Tuning a minibinder against BstYI

The target is BstYI from Chloroflexota, or possibly one domain of it: MRAAYEYSHLGGSEILRSRFPEIDAAIQDVITGIGSDFRTKRSAEKTMKGKMLFSPKAINAAFRAEFNARGFQELKRSVKPDVPGWDTSQLRPGNKQIDFARDRVLVEVQLGKYFAMFYDMAKLEYFYRQNEADVGVEIVPSHRLAAEMSSGVGRGEMLVTDIIGLQRQFPTFPVKVIFIEPD

The starting design is a 71-residue, three-helix minibinder: DDDDDDDEENVELVRQFLKEAKKKIKKNNSDEHKQEVKQAFLFIVFFAFDDDDDGLEDAIELLIKFLKAFR

Predicted complex (target, then binder):
Amino acid sequence: MRAAYEYSHLGGSEILRSRFPEIDAAIQDVITGIGSDFRTKRSAEKTMKGKMLFSPKAINAAFRAEFNARGFQELKRSVKPDVPGWDTSQLRPGNKQIDFARDRVLVEVQLGKYFAMFYDMAKLEYFYRQNEADVGVEIVPSHRLAAEMSSGVGRGEMLVTDIIGLQRQFPTFPVKVIFIEPD
Amino acid sequence: DDDDDDDEENVELVRQFLKEAKKKIKKNNSDEHKQEVKQAFLFIVFFAFDDDDDGLEDAIELLIKFLKAFR
């Protein structure tokens, strides 16, 4: 894969490069290092039967192997709902997780539906406010890659459109959005 | 899809919190208070669901609409 486009929210790209240059380089090396040989999913969709699509499962497995090899680990925390001034007693305790963390950099790879990209922003905001991160990275498919995946895969351009539309109101922390596509 | 009852209960709970959030903003619509309420509702949605829960998509759609409506 290659990083075709990026969007810097609240200086996310600049913070990553200046304060975490080795981690910034490692993320780029992961994206290039997984390659693009993932057209391995034969479509069972009636109108696309037999067409070879990109496998999100294979891509995610490759990202996990390359990130883990470079010292990124899952960040997982048990959380109890606590929102000051609000009665959250009916909400259950749970576990929250970020796929890849190294130092104060949190990285999510999101090849699912659009809502999951937005939920990732909420998740990154939570960990930022818990003082577990200084910058987030969201790796999403470009429209070109998404067009070679199942019809339900979200477009990263929609995330950036909504972040721009919300200005500084959400997310309130630095994030770099990286758009990936095949070489 | 055997989790339908739990998913609907959580989405309905989010709708109740959304109604409360709107009432709080109506009582005090200063920019600082609106931002506080929006952040509170964001974390309520975040706490109401795990990553794989059914109904998370519906809850995130409610969150997006709310944030855009009360910019």

The site spans a loop around Trp86, a strand carrying Lys96, a helical face from Phe115 to Arg129, and a patch from Asp162 to Phe170. Throughout, residues numbered up to 71 are the binder's and higher numbers are the target's. Every structure and outcome here is a computational prediction, not a measurement. Each trial mutates the running best and is compared with it.

Trial 1 combines Ala21Val in helix 1 with Glu57Arg and Ile60Asp in helix 3. Ala21 grazes Trp86, Glu57 pairs with Lys113 and touches Phe115, and Ile60 sits against Phe115, Phe118 and Tyr119. The set is predicted to weaken binding greatly, and no reliable complex emerges. Plausibly, aspartate is costly among aromatic rings, and arginine repels Lys113.

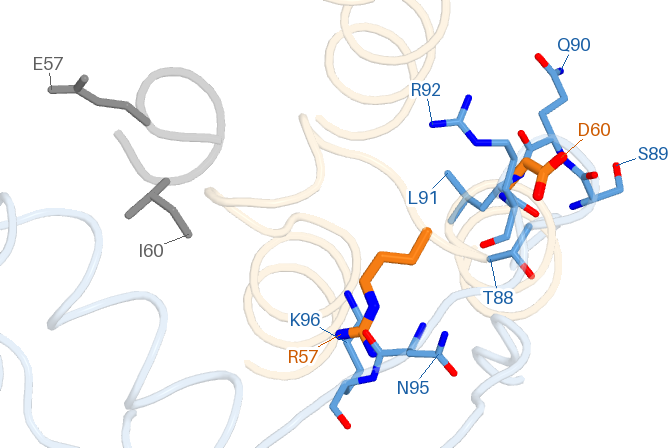
Glu57Arg and Ile60Asp overlaid on the earlier pose, with old side chains gray, new ones orange, and target residues including Leu91, Arg92 and Lys96 blue. These views use one predicted model apiece and draw its polar contacts as dashes; the text goes by what most predictions agree on, which may be fewer bonds.

Trial 2 makes Phe43Leu, Ile44Arg, Phe46Tyr and Ala48Ser in helix 2. Phe43 lies on Tyr126 and Arg129, Ile44 on Val83 and Trp86, and Phe46 among Lys96, Tyr119, Lys123 and Tyr126; Ala48 brushes Leu91. Predicted binding weakens sharply. Tyr46 keeps the old contacts, but Leu43 shifts to Val83, Arg44 retains only Trp86, Ser48 has no steady partner, and helix 1 loses some loop contacts. The missing ring at 43 is one suspect.

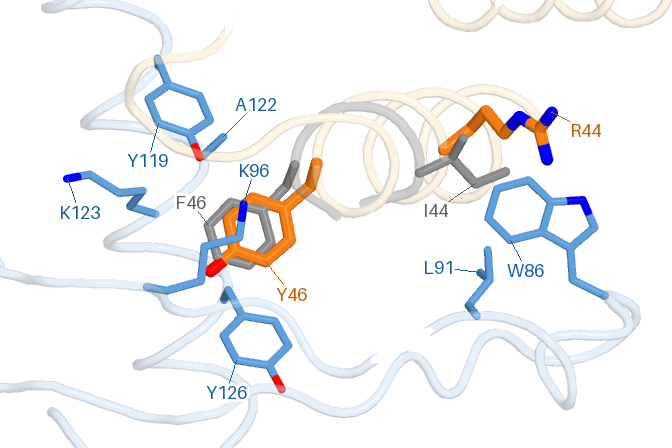
Phe46Tyr and Ile44Arg, with the target's Trp86, Lys96, Tyr119 and Tyr126.

Trial 3 tries Leu42Phe, Phe47Asp, Leu63Ile and Arg71Tyr. Leu42 touches Ala122 and Phe170, while Phe47 nestles among Val79, Pro81, Val83 and Tyr126. Leu63 meets Phe118, and Arg71 hydrogen-bonds to the Gly165 backbone. These are predicted to weaken binding severely, leaving no trustworthy pose. Aspartate probably suits Phe47's greasy pocket poorly, and phenylalanine may crowd position 42.

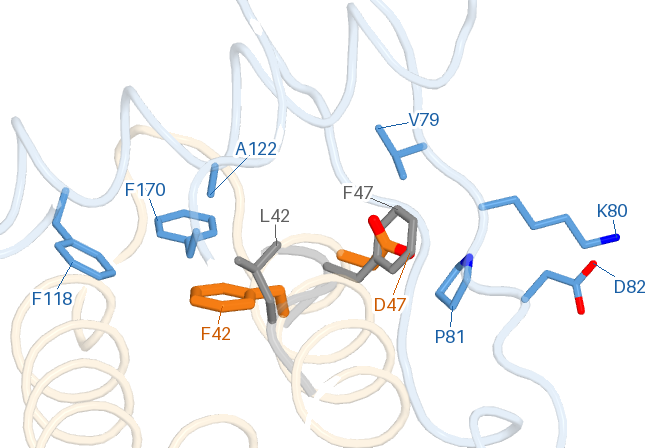
Phe47Asp and Leu42Phe, with the target's Val79, Pro81, Ala122 and Phe170.

Trial 4 brings Phe47Leu, Leu56Met and Glu57Phe. Phe47 occupies that pocket, Leu56 bridges Phe115 and Tyr119, and Glu57 pairs with Lys113. A large weakening of binding is predicted. Leu47 no longer reaches Val83, Met56 loses Phe115, and Phe57 rests on Lys113, Phe115 and Ala116 without the salt bridge. Any of these losses could contribute.

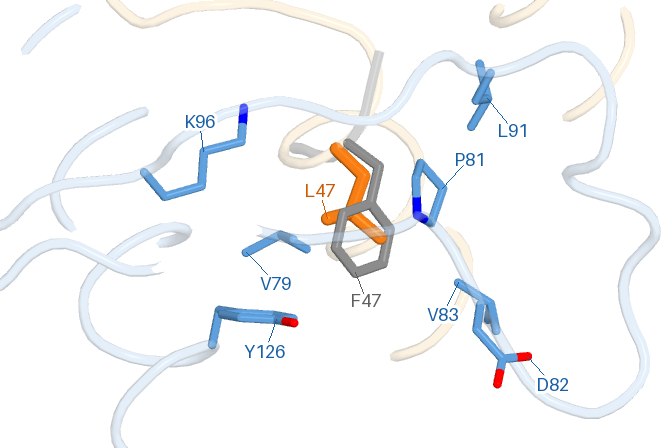
Phe47Leu, with the target's Val79, Pro81, Val83 and Tyr126.

Trial 5 introduces Glu9Arg, Gln39Met, Phe46Leu and Phe70Tyr. Glu9 and Phe70 have no steady partners, Gln39 hydrogen-bonds to Arg129, and Phe46 lies between Lys96 and the helical face. The set is predicted to strengthen binding, and all four mutations enter the running best. Met39 lies against Arg129 and Phe170. Leu46 keeps the old contacts, including a backbone hydrogen bond to Lys96, and adds Ala122. Tyr70 stays off the target, and Arg9 sits near the like-charged Arg92. Improved nonpolar packing may explain the gain, though no mutation is isolated.

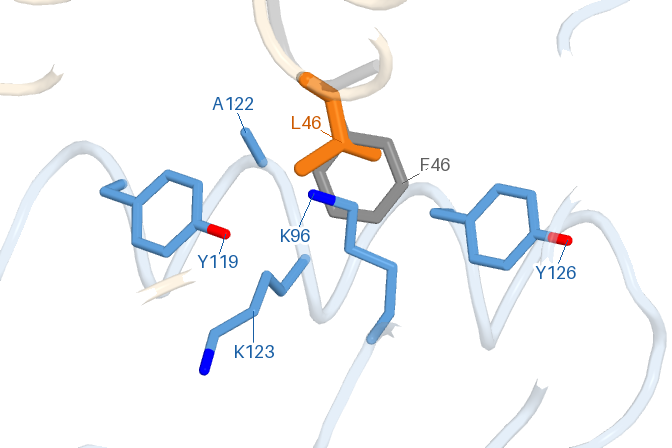
Phe46Leu, with the target's Lys96, Tyr119, Ala122, Lys123 and Tyr126.

Trial 6 makes Asp6Glu, Gln16Glu and Lys68Tyr. Asp6 forms a salt bridge with Arg92, Lys68 forms one with Asp162, and Gln16 has no lasting contact. Predicted binding is about the same, so none is kept. Glu6 preserves its bridge and Glu16 stays free. Tyr68 hydrogen-bonds to Asp162 and covers Gly165 and Leu166, perhaps offsetting the lost charge pair.

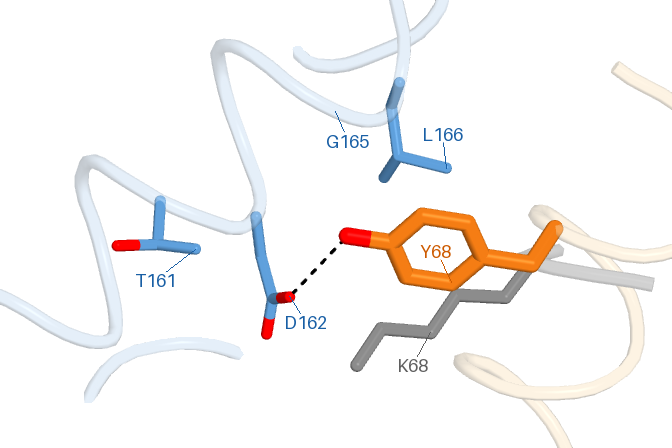
Lys68Tyr, with the target's Asp162, Gly165 and Leu166.

Trial 7 combines Phe17Tyr, Met39Gln, Leu42Val and Asp51Glu. Phe17 touches Trp86 and Asp87, Met39 touches Arg129 and Phe170, and Leu42 touches Ala122 and Phe170. Asp51, in the loop after helix 2, bonds to Tyr119 and Lys123. Binding is predicted to change little, and the running best stands. Tyr17 adds a hydrogen bond to the Asp87 backbone, Gln39 gives up Phe170 but bonds to Glu125, and Val42 keeps both partners. Glu51 holds Lys123 and reaches Gln97, but nears the like-charged Asp120. Gains and losses may cancel.

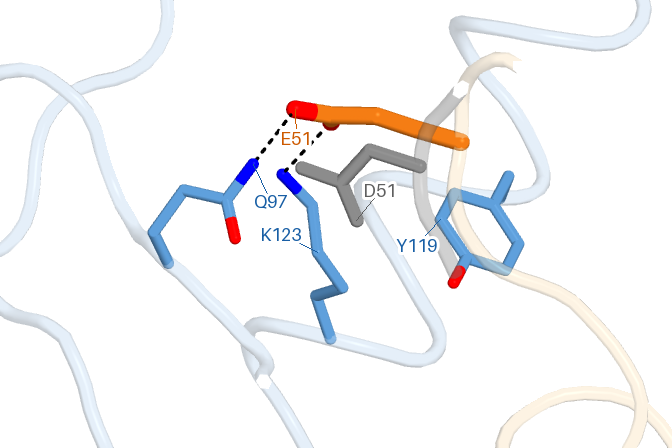
Asp51Glu, with the target's Gln97, Tyr119 and Lys123.

Trial 8 tests Asp6Phe, Arg9Lys and Ile44Gln. Asp6 and Arg9 are both near Arg92, and Ile44 contacts Val83 and Trp86. The prediction is essentially unchanged binding, and nothing carries forward. Phe6 leans on Arg92, Lys9 skims Gln90, and Gln44 keeps only Trp86, while Phe17 slips off Trp86 and Asp87. The salt bridge at 6 and the Val83 contact at 44 appear dispensable here.

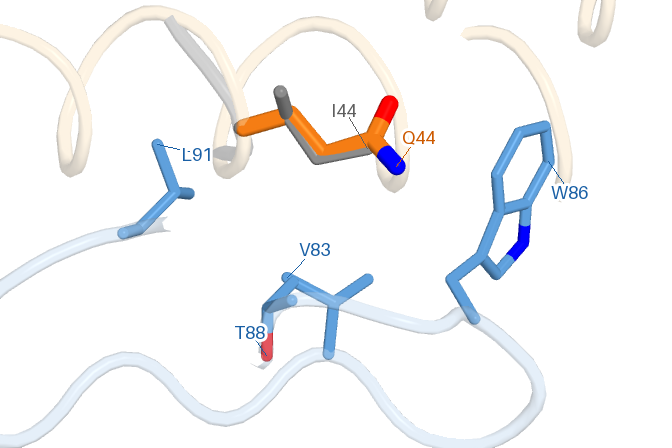
Ile44Gln, with the target's Val83, Trp86 and Leu91.

Trial 9 makes Met39Ala, Phe43Ile, Phe47Arg and Ile64Leu. Met39 covers Arg129 and Phe170; Phe43 covers Glu125, Tyr126 and Arg129; Phe47 fills its pocket; and Ile64 meets Phe118. Together they are predicted to weaken binding. Ala39 hardly reaches Arg129 and Ile43 moves to Val83. Arg47 loses Val83 and Tyr126 while bonding to the backbone of Leu91 and Arg92, and Leu64 adds Asp162. Uncovering Tyr126 likely costs more than these additions return.

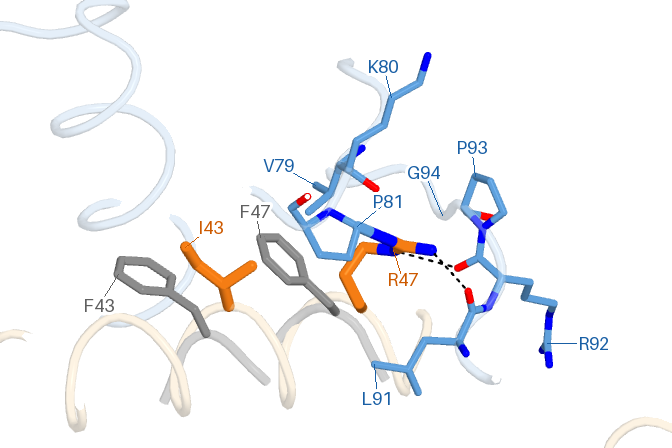
Phe47Arg and Phe43Ile, with the target's Val79, Pro81, Leu91 and Arg92.

Trial 10 tries Asp6Gln, Ala21Val and Leu67Trp. Asp6 pairs with Arg92, Ala21 grazes Trp86, and Leu67 fits among Phe118, Leu166 and Phe170. Predicted binding is far weaker, with no dependable pose. Tryptophan may be too bulky at 67, but Ala21Val also appeared in trial 1, so crowding at 21 is possible too.

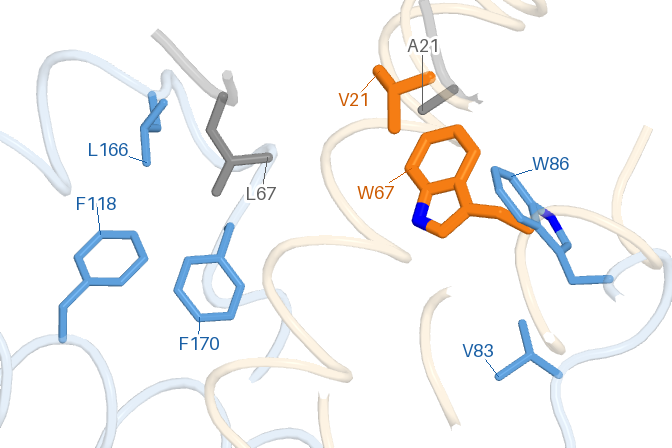
Leu67Trp and Ala21Val overlaid on the earlier pose, with the target's Trp86, Phe118, Leu166 and Phe170.

Trial 11 brings Gln35Leu, Lys38Val and Leu56Val. Gln35 and Lys38 both hydrogen-bond to Gln169, and Leu56 rests on Phe115 and Tyr119. They are predicted to weaken binding substantially. Leu35 merely touches Gln169 and Val38 loses it. Val56 keeps its partners, although Leu63 comes off Phe118. Stripping Gln169 of its polar partners is a plausible cause.

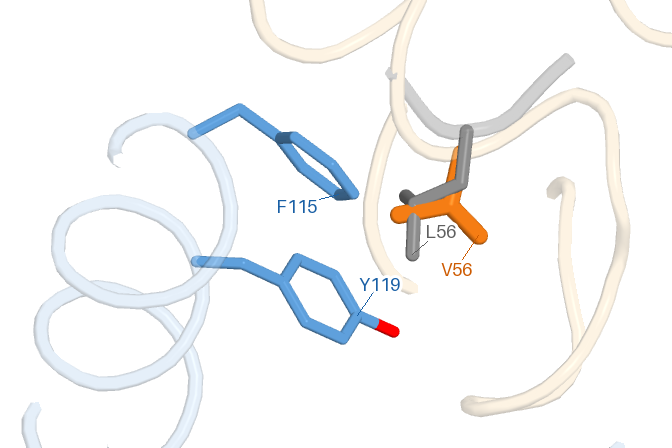
Leu56Val, with the target's Phe115 and Tyr119.

Trial 12 combines Arg9Lys, Gln35Arg and Phe47Tyr. Arg9 is near Arg92, Gln35 bonds to the Gln169 backbone, and Phe47 sits in its pocket. Predicted binding holds about level, and the mutations are dropped. Lys9 has no steady contact and Arg35 only brushes Gln169. Tyr47 keeps the whole pocket and adds Asp82. An aromatic ring seems sufficient at 47, and Gln35's bond looks expendable, which points toward Lys38 or Leu56 in trial 11.

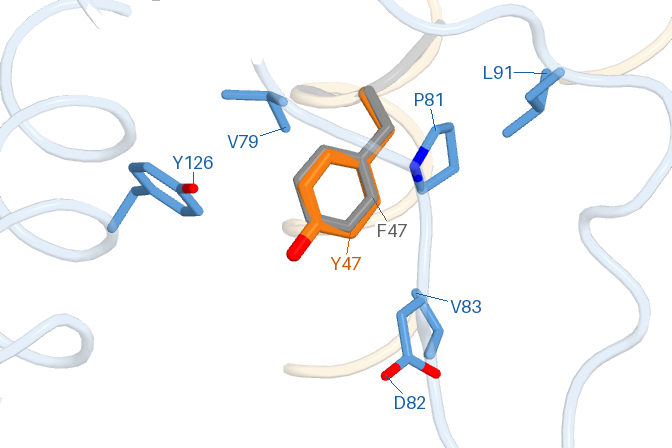
Phe47Tyr, with the target's Val79, Pro81, Asp82, Val83 and Tyr126.

Trial 13 makes Ala21Lys, Lys24Leu, Lys38Glu and Phe43Leu. Ala21 and Lys24 border Trp86, Lys38 bonds to Gln169, and Phe43 spans Glu125, Tyr126 and Arg129. Binding is predicted to weaken drastically, and no credible complex forms. Positions 21, 38 and 43 all changed in earlier weakened variants, so the cause cannot be narrowed to one.

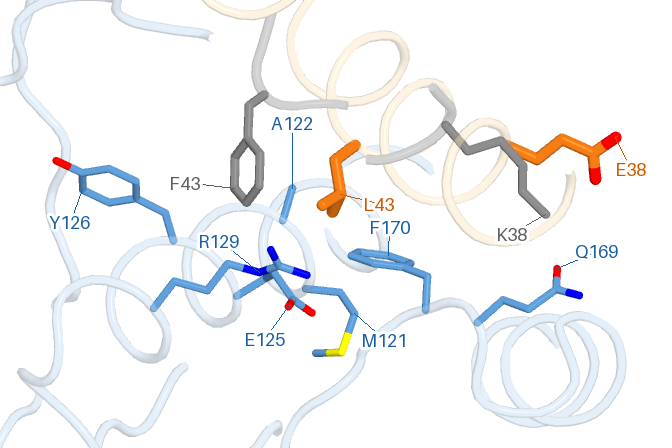
Phe43Leu and Lys38Glu overlaid on the earlier pose, with the target's Glu125, Tyr126, Arg129 and Gln169.

Trial 14 combines Leu42Val, Asp51Glu and Lys68Tyr. Leu42 touches Ala122 and Phe170, Asp51 bonds to Tyr119 and Lys123, and Lys68 pairs with Asp162. This is predicted to strengthen binding, and all three join the running best. Val42 keeps its partners, Glu51 links Gln97 and Lys123, and Tyr68 bonds to Asp162 while covering Gly165 and Leu166. Nearby, Phe49's backbone gains a hydrogen bond to Tyr119, and Asp50 pairs with Lys96. Each mutation appeared earlier in a neutral set, so small benefits may add up here, or earlier companions may have masked them.

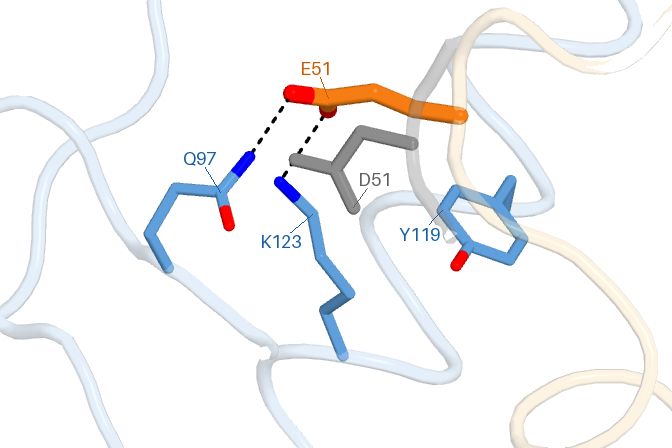
Asp51Glu, with the target's Gln97, Tyr119 and Lys123.

Trial 15 tries Ile44Lys, Leu56Ile, Ile60Ala and Leu67Phe. Ile44 now touches only Trp86, while the three helix 3 residues together cover Phe115, Phe118, Tyr119, Leu166 and Phe170. The predicted result is much weaker binding. Lys44 gains loop contacts, but Ile56 and Ala60 keep only Phe115, and Phe67 loses Phe118. Helix 3 has probably lost too much of its hold on the aromatic face.

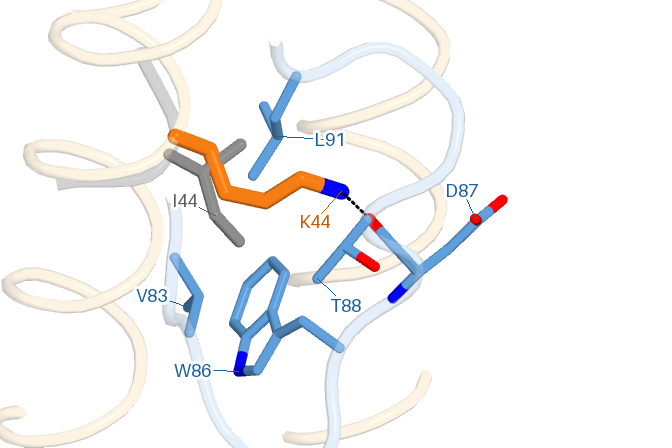
Ile44Lys, with the target's Val83, Trp86, Asp87 and Leu91.

Trial 16 makes Phe47Met, Glu51Tyr and Leu56Tyr. Phe47 fills its pocket, Glu51 links Gln97 and Lys123, and Leu56 bridges Phe115 and Tyr119. These are predicted to weaken binding. Met47 misses Val83 and Tyr56 misses Tyr119, while Tyr51 hydrogen-bonds to Asp120 and Lys123 in place of the salt bridge. Looser packing and the lost charge pair could both matter.

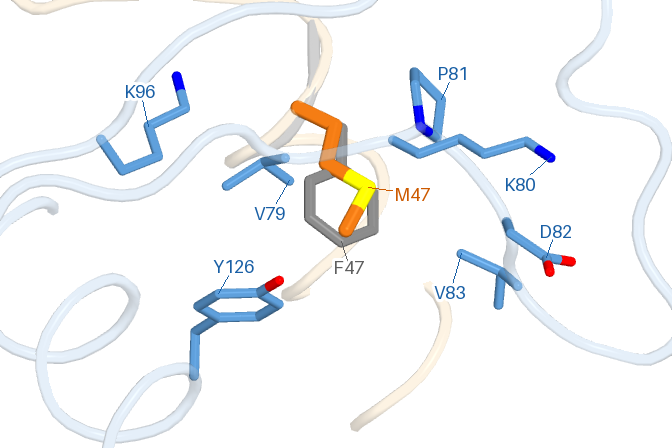
Phe47Met, with the target's Val79, Pro81, Val83 and Tyr126.

Trial 17 combines Asp6Glu, Gln35Arg, Phe47Tyr and Ile60Val. Asp6 pairs with Arg92, Gln35 bonds to Gln169, Phe47 occupies its pocket, and Ile60 touches Phe115, Phe118 and Tyr119. No real change in binding is predicted, so the running best stays. Glu6 and Tyr47 preserve the old contacts, Arg35 leaves the target, and Val60 loses only Tyr119. Valine apparently retains enough nonpolar bulk at 60.

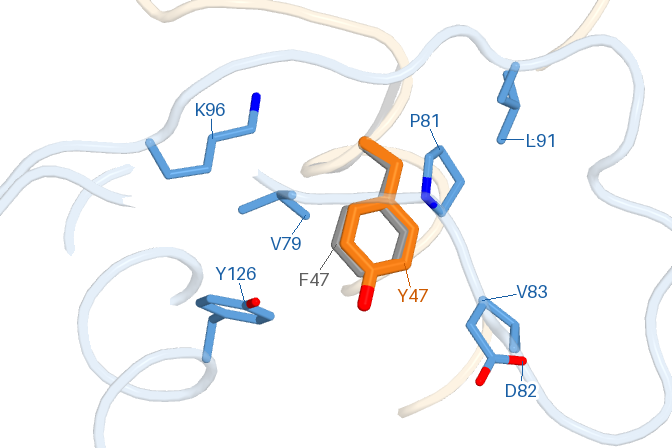
Phe47Tyr, with the target's Val79, Pro81, Val83 and Tyr126.

The overall best comes from trial 14 and carries Glu9Arg, Gln39Met, Leu42Val, Phe46Leu, Asp51Glu, Lys68Tyr and Phe70Tyr. It is predicted to bind more strongly than the start, with a confidently modelled interface: DDDDDDDERNVELVRQFLKEAKKKIKKNNSDEHKQEVKMAFVFIVLFAFDEDDDGLEDAIELLIKFLYAYR

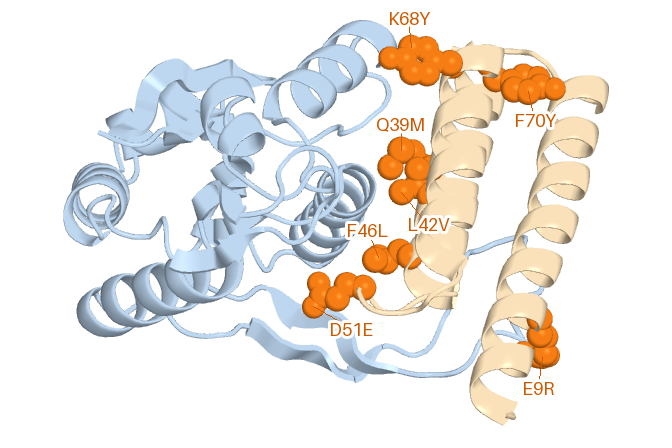
The whole final complex, with the target pale blue, the binder pale orange, and side chains that differ from the start as orange spheres.

Since mutations always came in groups, the preferences at single positions are inferences. The predictions favor a broad nonpolar core: phenylalanine at 43 against Tyr126 and Arg129, phenylalanine or tyrosine at 47 in the Val79, Pro81 and Val83 pocket, and Leu56, isoleucine or valine at 60, and Leu67 along Phe115, Phe118 and Tyr119. Met39, Val42 and Leu46 fill out that core in the best design.

Around it, they favor Lys38 toward Gln169, Glu57 toward Lys113, an acid at 51 toward Lys123, and Tyr68 by Asp162, with a small residue at 21 beside Trp86. Positions 6, 9 and 35 look tolerant. The predictions disfavor removing the rings at 43 or 47, replacing Leu56, putting a charge or alanine at 60, and adding bulk at 21, 42 or 67.